# Side-Chain Replacements in a Minibinder Against a Bacterial PIN Domain-Containing Protein

A single tyrosine, the only one at the site, gives this surface its most recognisable feature: an aromatic ring with a polar hydroxyl, set on a helix among valines and charged residues. The surface belongs to a bacterial PIN domain-containing protein, and the binder facing it is an 86-residue minibinder. No laboratory measurement enters this account: the structures are computed models, and each effect is called from the interface score of a structure prediction model.

Target sequence: MKILLDTHMLLWALTDDPKLPQKAREIIEQDENDIYYSMISLWEIELKHLLHPLQMMVNAEVVRRYCEEAGLRQLPIHEKHIFTLHTLVRPDHVKPHKDPFDRLLICQAKCENMLFLTHDGLLVDYNEPCVCVV

Starting binder sequence: MRRRLRPSLFRRLMDRAEVNAEVMLERGFTEEQAERAIRLFGDVAALEPDVKRFIREFDRKIDRGPRAAEDYLVRRLEEKRREARR

Here is the predicted structure of the unmutated complex.
């Protein structure tokens, strides 16, 4: 199965952080699963590093290096991922979700037939089968 | 390809960077100096094959102050960039 990590899950996996849910660890460690990180997550990390280096203390190139060493596969950005943004709909009564990185990550998973692992419960409201909250 | 999550040098790098930010401020770095050092540290860390030695050397330069730390990082980065061009 192809698994796409959100940016927080990626960083928790690379650091073996206790915040990484046990279910996520089990999924990531399954031999049958291909684990992906997105260029969108690299962009998010780089931007946070440039704006707030005392909060995001590594740059995207460092993260990419350790993704490679961990055997994670990189998912590039395709225009179809961007075009898919208009298909993401949230019911009017739910809490707003504004994170452009997470929205585009969901679109990538949708287009590429991947399971999108996230810890953000707000993402269930997209009602997309690819979203897996752990 | 099979993959197992293991504690990596990345965890040590992340933990050390957080501690170093705090130590830098205690050693009289301004916020701008600490931010500049963290950006340089990341650039070197991306290219440095011996991360453990790099971390130890940088820690000693932080203890000597902001100029020693920045000069070390700038010199190390220039060395790594020259090595990459070979």

The tyrosine is the target's Tyr66. In the starting model, helix 1 of the binder places Phe10 against it, together with the target's Leu11, Leu14, Thr15, Val58, Val62 and Val63. Helix 2 of the binder lies along the target loop from Pro53 to Asn59 and reaches Glu61 and Val62. Each mutant below is compared with the reference, the best design so far by the score.

## 1. Tyrosine in place of Ala46

This replacement is strongly disfavored by the calculation, and the reference stays as it is. Ala46, on helix 2 of the binder, packs against the target's Glu61 and Val62. The model cannot place the tyrosine with confidence, so no new contacts can be read. The likely problem is size, since a bulky ring must go where a methyl group sat.

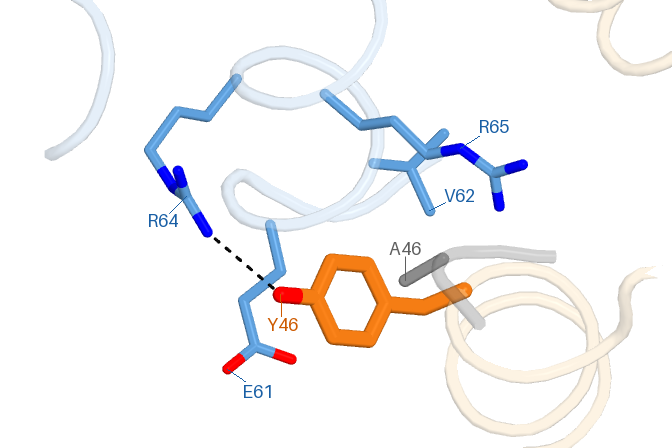
Tyrosine in place of binder Ala46, near target Glu61, Val62, Arg64 and Arg65, with the old side chain gray, the new one orange and the target blue. The close-ups each come from a single predicted structure, whose polar contacts are dashed; the discussion ignores those that don't recur across predictions.

## 2. Leucine in place of Ser8, with methionine in place of Glu48

The double mutant is a far poorer predicted binder, and the reference is kept. The side chain of Ser8, on helix 1, hydrogen-bonds to the backbone of the target's Leu14, while Glu48, in a loop, uses its own backbone to hydrogen-bond to the target's Arg65. Neither new side chain is placed confidently. Leucine cannot replace the serine's hydrogen bond, which may contribute, but the pair does not show which replacement does the harm.

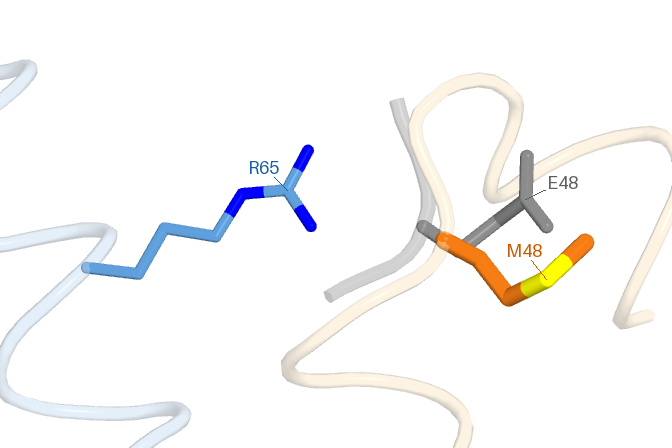
Methionine in place of binder Glu48, with target Arg65.

## 3. Serine in place of Ala34

This replacement is predicted to be neutral, and the reference does not change. Ala34, on helix 2, makes only marginal contact with the target's Leu54, and so does the serine. One small side chain for another at the edge of the interface probably alters too little to matter.

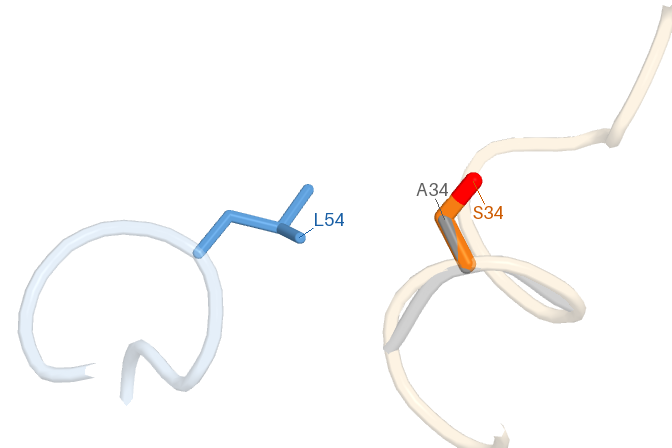
Serine in place of binder Ala34, with target Leu54.

## 4. Valine in place of Met14

The mutant is superior by the score and becomes the new reference. On helix 1, Met14 packs against the target's Val58; the shorter valine only grazes Val58 and Thr15, and Phe10 gives up its contact with the target's Leu11. These contacts do not explain the gain, because the valine touches the target less than the methionine did.

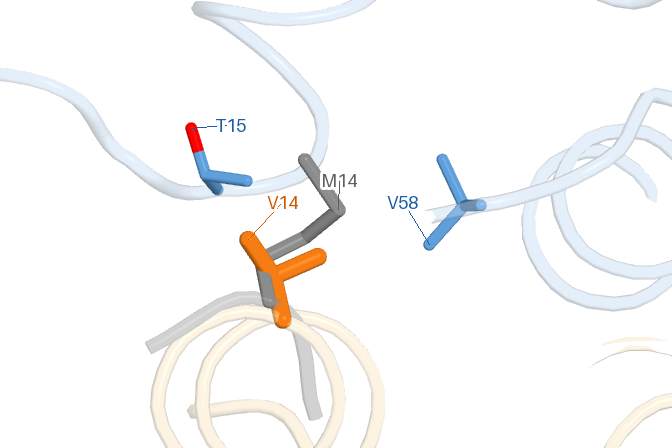
Valine in place of binder Met14, with target Thr15 and Val58.

## 5. Histidine in place of Leu13

This replacement is expected to hurt binding severely, so the valine-14 design remains the reference. Leu13, on helix 1, lightly touches the target's Val62 and Tyr66. The histidine packs against both and hydrogen-bonds to Tyr66, yet Phe10 and Ala46 of the binder lose their packing on Val62, while Glu31 gains contact with Leu54. A polar ring beside Val62 probably costs more than its hydrogen bond returns.

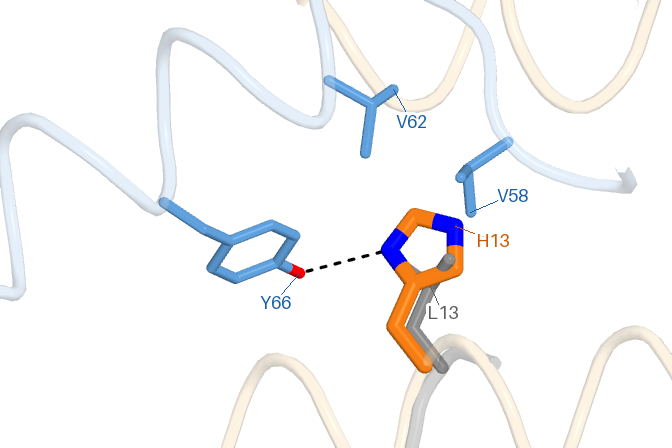
Histidine in place of binder Leu13, with target Val58, Val62 and Tyr66.

## 6. Alanine in place of Met1

The calculation finds this replacement neutral, and the reference stands. Met1 lies in the loop at the start of the binder and has no steady contact with the target; nor does the alanine. With no contact to lose, the absence of an effect is unsurprising.

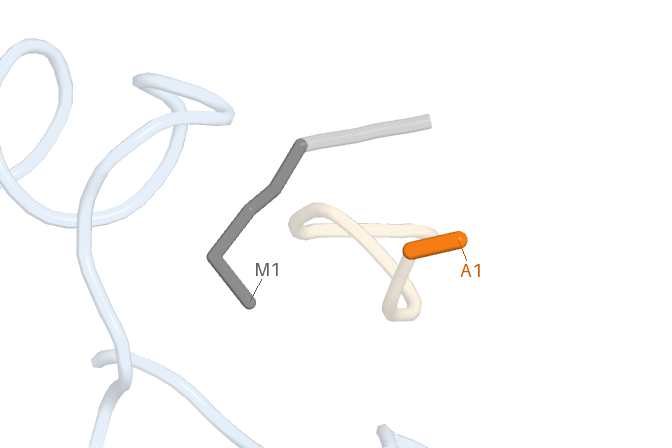
Alanine in place of binder Met1, with the old binder laid onto the new pose and no target residue close enough to be drawn.

## 7. Serine in place of Phe10

This mutant is a far poorer predicted binder and is not carried forward. In the reference, Phe10 packs against the target's Leu14, Thr15, Val58, Val62, Val63 and Tyr66, a broader set of contacts than any other binder residue has. The serine has no confident placement. It is small and polar, so it presumably cannot fill the largely apolar space the phenyl ring occupies.

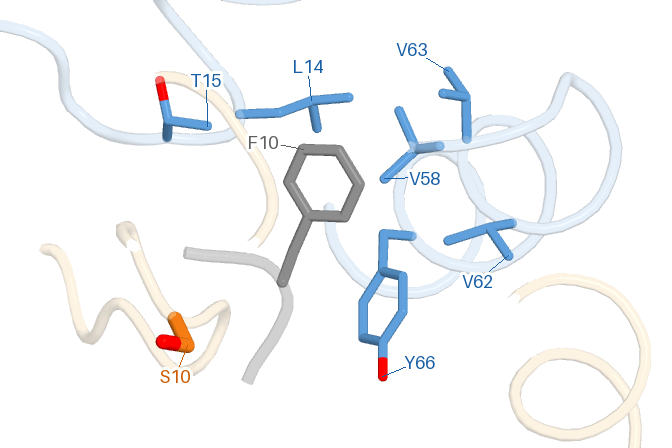
Serine in place of binder Phe10, laid onto the earlier design's pose, with target Leu14, Thr15, Val58, Val62, Val63 and Tyr66.

## 8. Serine in place of Phe10, with tryptophan in place of Glu48

Together these replacements are predicted to be strongly deleterious, and the reference is unchanged. Phe10 again gives up its six-residue contact surface, and Glu48 is the loop residue whose backbone hydrogen-bonds to the target's Arg65. Neither new side chain is confidently placed. Since the serine alone is already severely disfavored, it is enough to account for the result, and the tryptophan's own effect stays unknown.

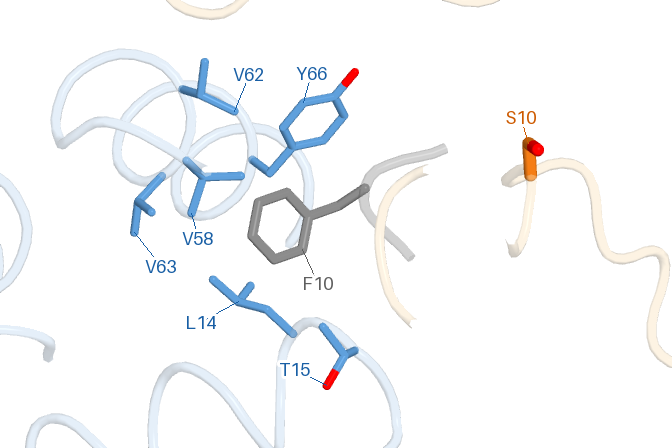
Serine in place of binder Phe10 in the double mutant, laid onto the earlier design's pose, with target Leu14, Thr15, Val58, Val62, Val63 and Tyr66.

## 9. Lysine in place of Arg11

The lysine mutant is a better predicted binder and becomes the reference. Arg11, on helix 1, packs against the target's Thr15, and its side chain hydrogen-bonds to that residue's backbone. The lysine keeps the packing and the positive charge but not the hydrogen bond. The contacts therefore leave the improvement unexplained.

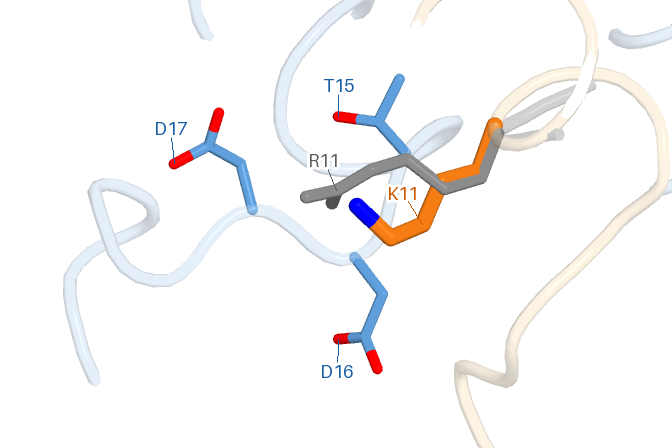
Lysine in place of binder Arg11, with target Thr15, Asp16 and Asp17.

## 10. Aspartate in place of Ala45

By the score this mutant is greatly inferior, and the lysine-11 design stays the reference. Ala45, on helix 2, hydrogen-bonds through its backbone to the target's Arg65, and that bond survives. What changes is the side chain, which now packs against the target's Val62. Added bulk and a negative charge beside an apolar valine are the probable burden.

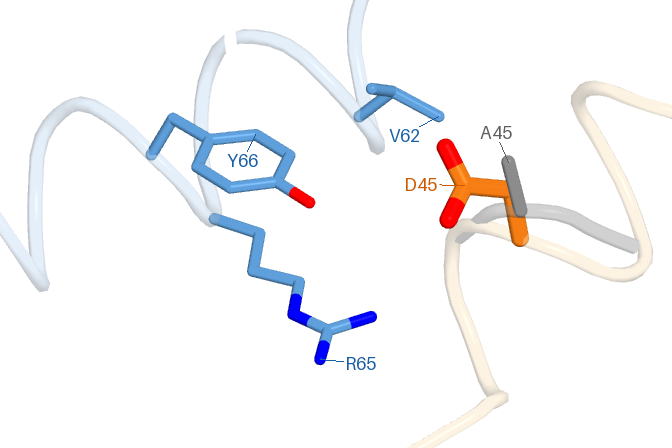
Aspartate in place of binder Ala45, with target Val62, Arg65 and Tyr66.

## 11. Valine in place of Pro7, with serine in place of Gly42

The pair is predicted to be beneficial, and both replacements enter the reference. Pro7, on helix 1, barely meets the target's Asp16, and the valine has no steady contact. Gly42, on helix 2, only brushes the target's Asn59 and Val62; the serine packs against Val58 and Asn59, and its side chain hydrogen-bonds to both the backbone and the side chain of Asn59. Elsewhere, Val14 packs on Val58 and Ile38 on Leu54, while Leu5 loses Arg25 and Leu13 loses Tyr66. The serine's new hydrogen bonds may well help, though neither replacement is tested alone.

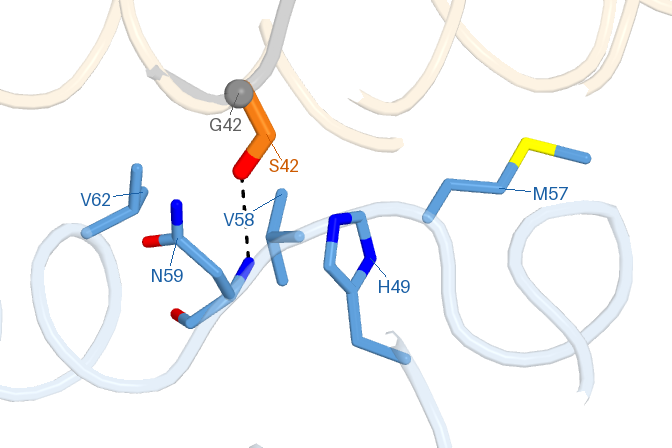
Serine in place of binder Gly42, with target His49, Met57, Val58, Asn59 and Val62.

## 12. Glutamate in place of Leu5

This replacement is predicted to be neutral, and the reference is retained. Leu5, on helix 1, packs against the target's Ala13, Ile28 and Glu29 and hydrogen-bonds to Glu29 through its backbone. The glutamate keeps none of this, Arg3 loses its backbone pairing with Glu29, and Leu9 loses Tyr66. That so much contact goes at no predicted cost suggests this end of the interface contributes little.

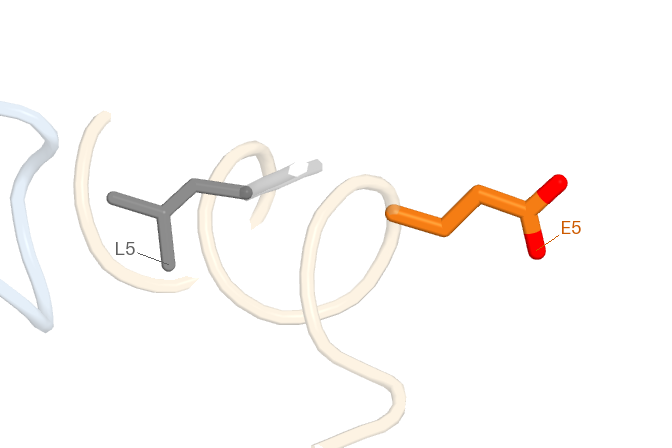
Glutamate in place of binder Leu5, with the old binder laid onto the new pose and no target residue close enough to be drawn.

## 13. Tyrosine in place of Leu13, with threonine in place of Ser42

The combination is heavily disfavored by the calculation, and the reference holds. The tyrosine's side chain hydrogen-bonds to the backbone of the target's Met57 and packs on Val58 and Val62. Threonine 42 packs on His49 instead, losing the serine's contacts with Val58 and both hydrogen bonds to Asn59. Val7 gains Leu14, but Leu5 and Leu9 lose contacts with Ala13, Glu29 and Tyr66. The lost Asn59 bonds may matter, but the two replacements cannot be separated.

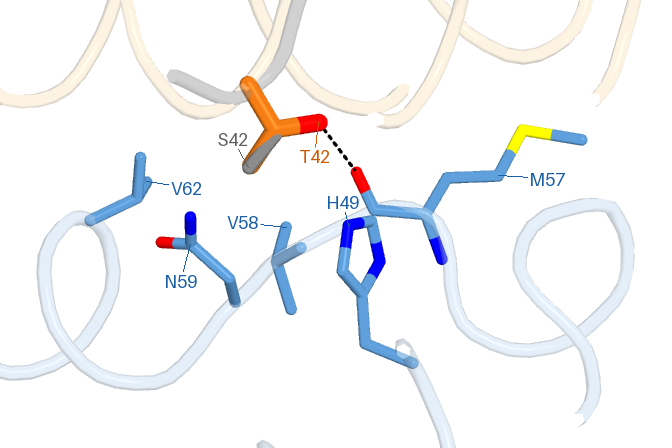
Threonine in place of binder Ser42, with target His49, Met57, Val58, Asn59 and Val62.

## 14. Phenylalanine in place of Val51

This mutant is a poorer predicted binder, and the reference remains. Val51, on helix 3, lightly touches the target's Arg65 and Tyr66; the phenylalanine has no steady contact, and Leu5 loses its backbone hydrogen bond to Glu29. The larger ring probably does not fit the valine's place beside Tyr66.

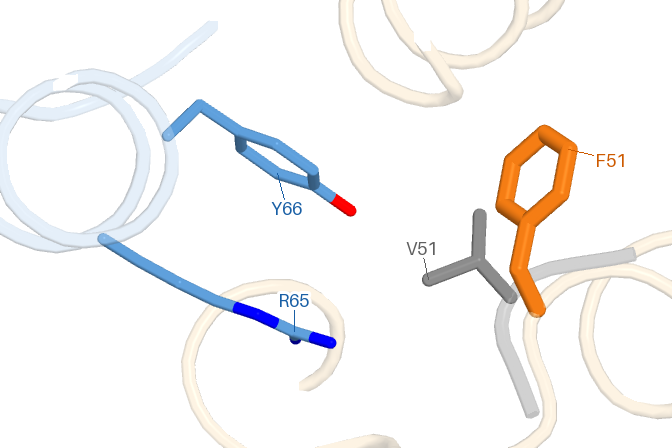
Phenylalanine in place of binder Val51, with target Arg65 and Tyr66.

## 15. Isoleucine in place of Glu18

The replacement is expected to hurt, and the reference is unaltered. Glu18, on helix 1, packs on the target's Met57, and the isoleucine does the same. Arg3 loses its contacts with Glu29, and Leu5 loses Ile28, but similar losses cost nothing when glutamate replaces Leu5. The contacts do not account for the decline.

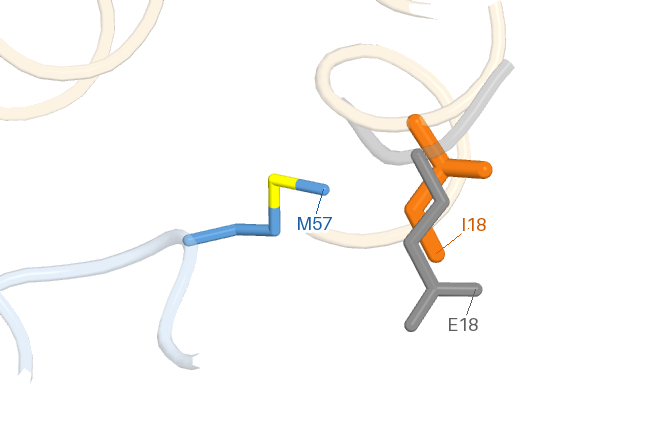
Isoleucine in place of binder Glu18, with target Met57.

## 16. Alanine in place of Arg6

The alanine is favored by the calculation and joins the reference. Arg6, on helix 1, barely reaches the target's Glu69, whereas the alanine packs on Glu69 and Ala70. Arg3 also gains Ala70, and Val7 gains Leu14 and Thr15, while Arg3 loses Glu29 and Leu5 loses Ala13. A small side chain is probably easier to accommodate here than a long charged one.

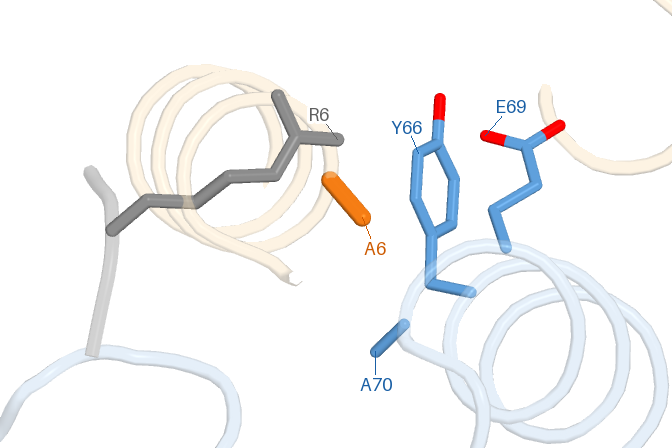
Alanine in place of binder Arg6, with the old binder laid onto the new pose and target Tyr66, Glu69 and Ala70.

## 17. Tyrosine in place of Lys11, with valine in place of Ala45

This double mutant is far inferior by the score, and the reference stands. The tyrosine still packs on the target's Thr15, and residue 45 keeps its backbone hydrogen bond to Arg65 while its new side chain packs on Val62. Arg3 loses Ala70, Ala6 loses Glu69 and Val7 loses Thr15. Lost positive charge at 11 and added bulk at 45 are both plausible causes, and the pair cannot tell them apart.

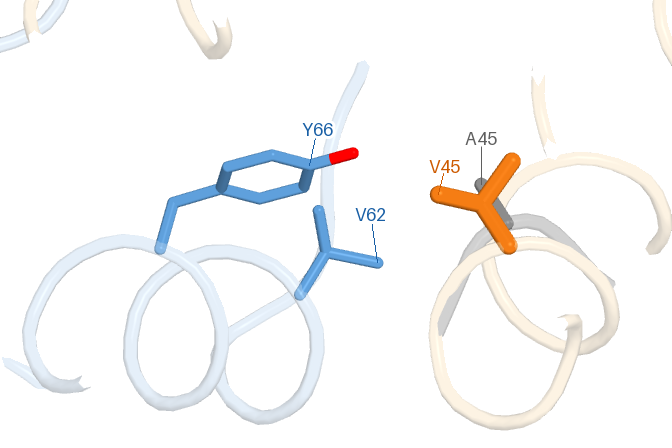
Valine in place of binder Ala45, with target Val62 and Tyr66.

## The best design

The best design overall is the reference that gains alanine at position 6. It also carries valine at 7, lysine at 11, valine at 14 and serine at 42, and is predicted to be far better than the starting binder.

Final binder sequence: MRRRLAVSLFKRLVDRAEVNAEVMLERGFTEEQAERAIRLFSDVAALEPDVKRFIREFDRKIDRGPRAAEDYLVRRLEEKRREARR

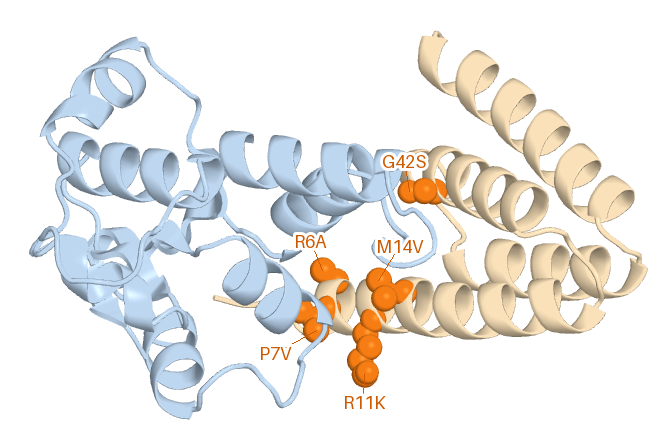
The whole final complex, with the target pale blue, the binder pale orange and the side chains that differ from the start shown as orange spheres.

## What this target wants from a binder

The predictions favor a large aromatic side chain at position 10, set among the target's Leu14, Val58, Val62, Val63 and Tyr66; serine there is severely disfavored on its own. Beside it, leucine at 13 is preferred to histidine, and tyrosine fares badly too, though only in a pair.

Where helix 2 meets Val62, the side chains should stay small. Alanine is favored over tyrosine at 46 and over aspartate at 45, with valine at 45 doubtful because it is tried only alongside another change. At 42, serine suits the polar Asn59, although it arrives together with valine at 7, and threonine fails only in company.

On helix 1, the predictions favor lysine at 11, valine at 14, glutamate at 18 and alanine at 6, although the contacts give a plausible reason only for the last. Serine at 8 looks worth keeping for its hydrogen bond to Leu14, a lesson that rests on one double mutant. Positions 1, 5 and 34 tolerate the changes tried. What to avoid, above all, is losing the aromatic ring at 10 or crowding the surface around Val62.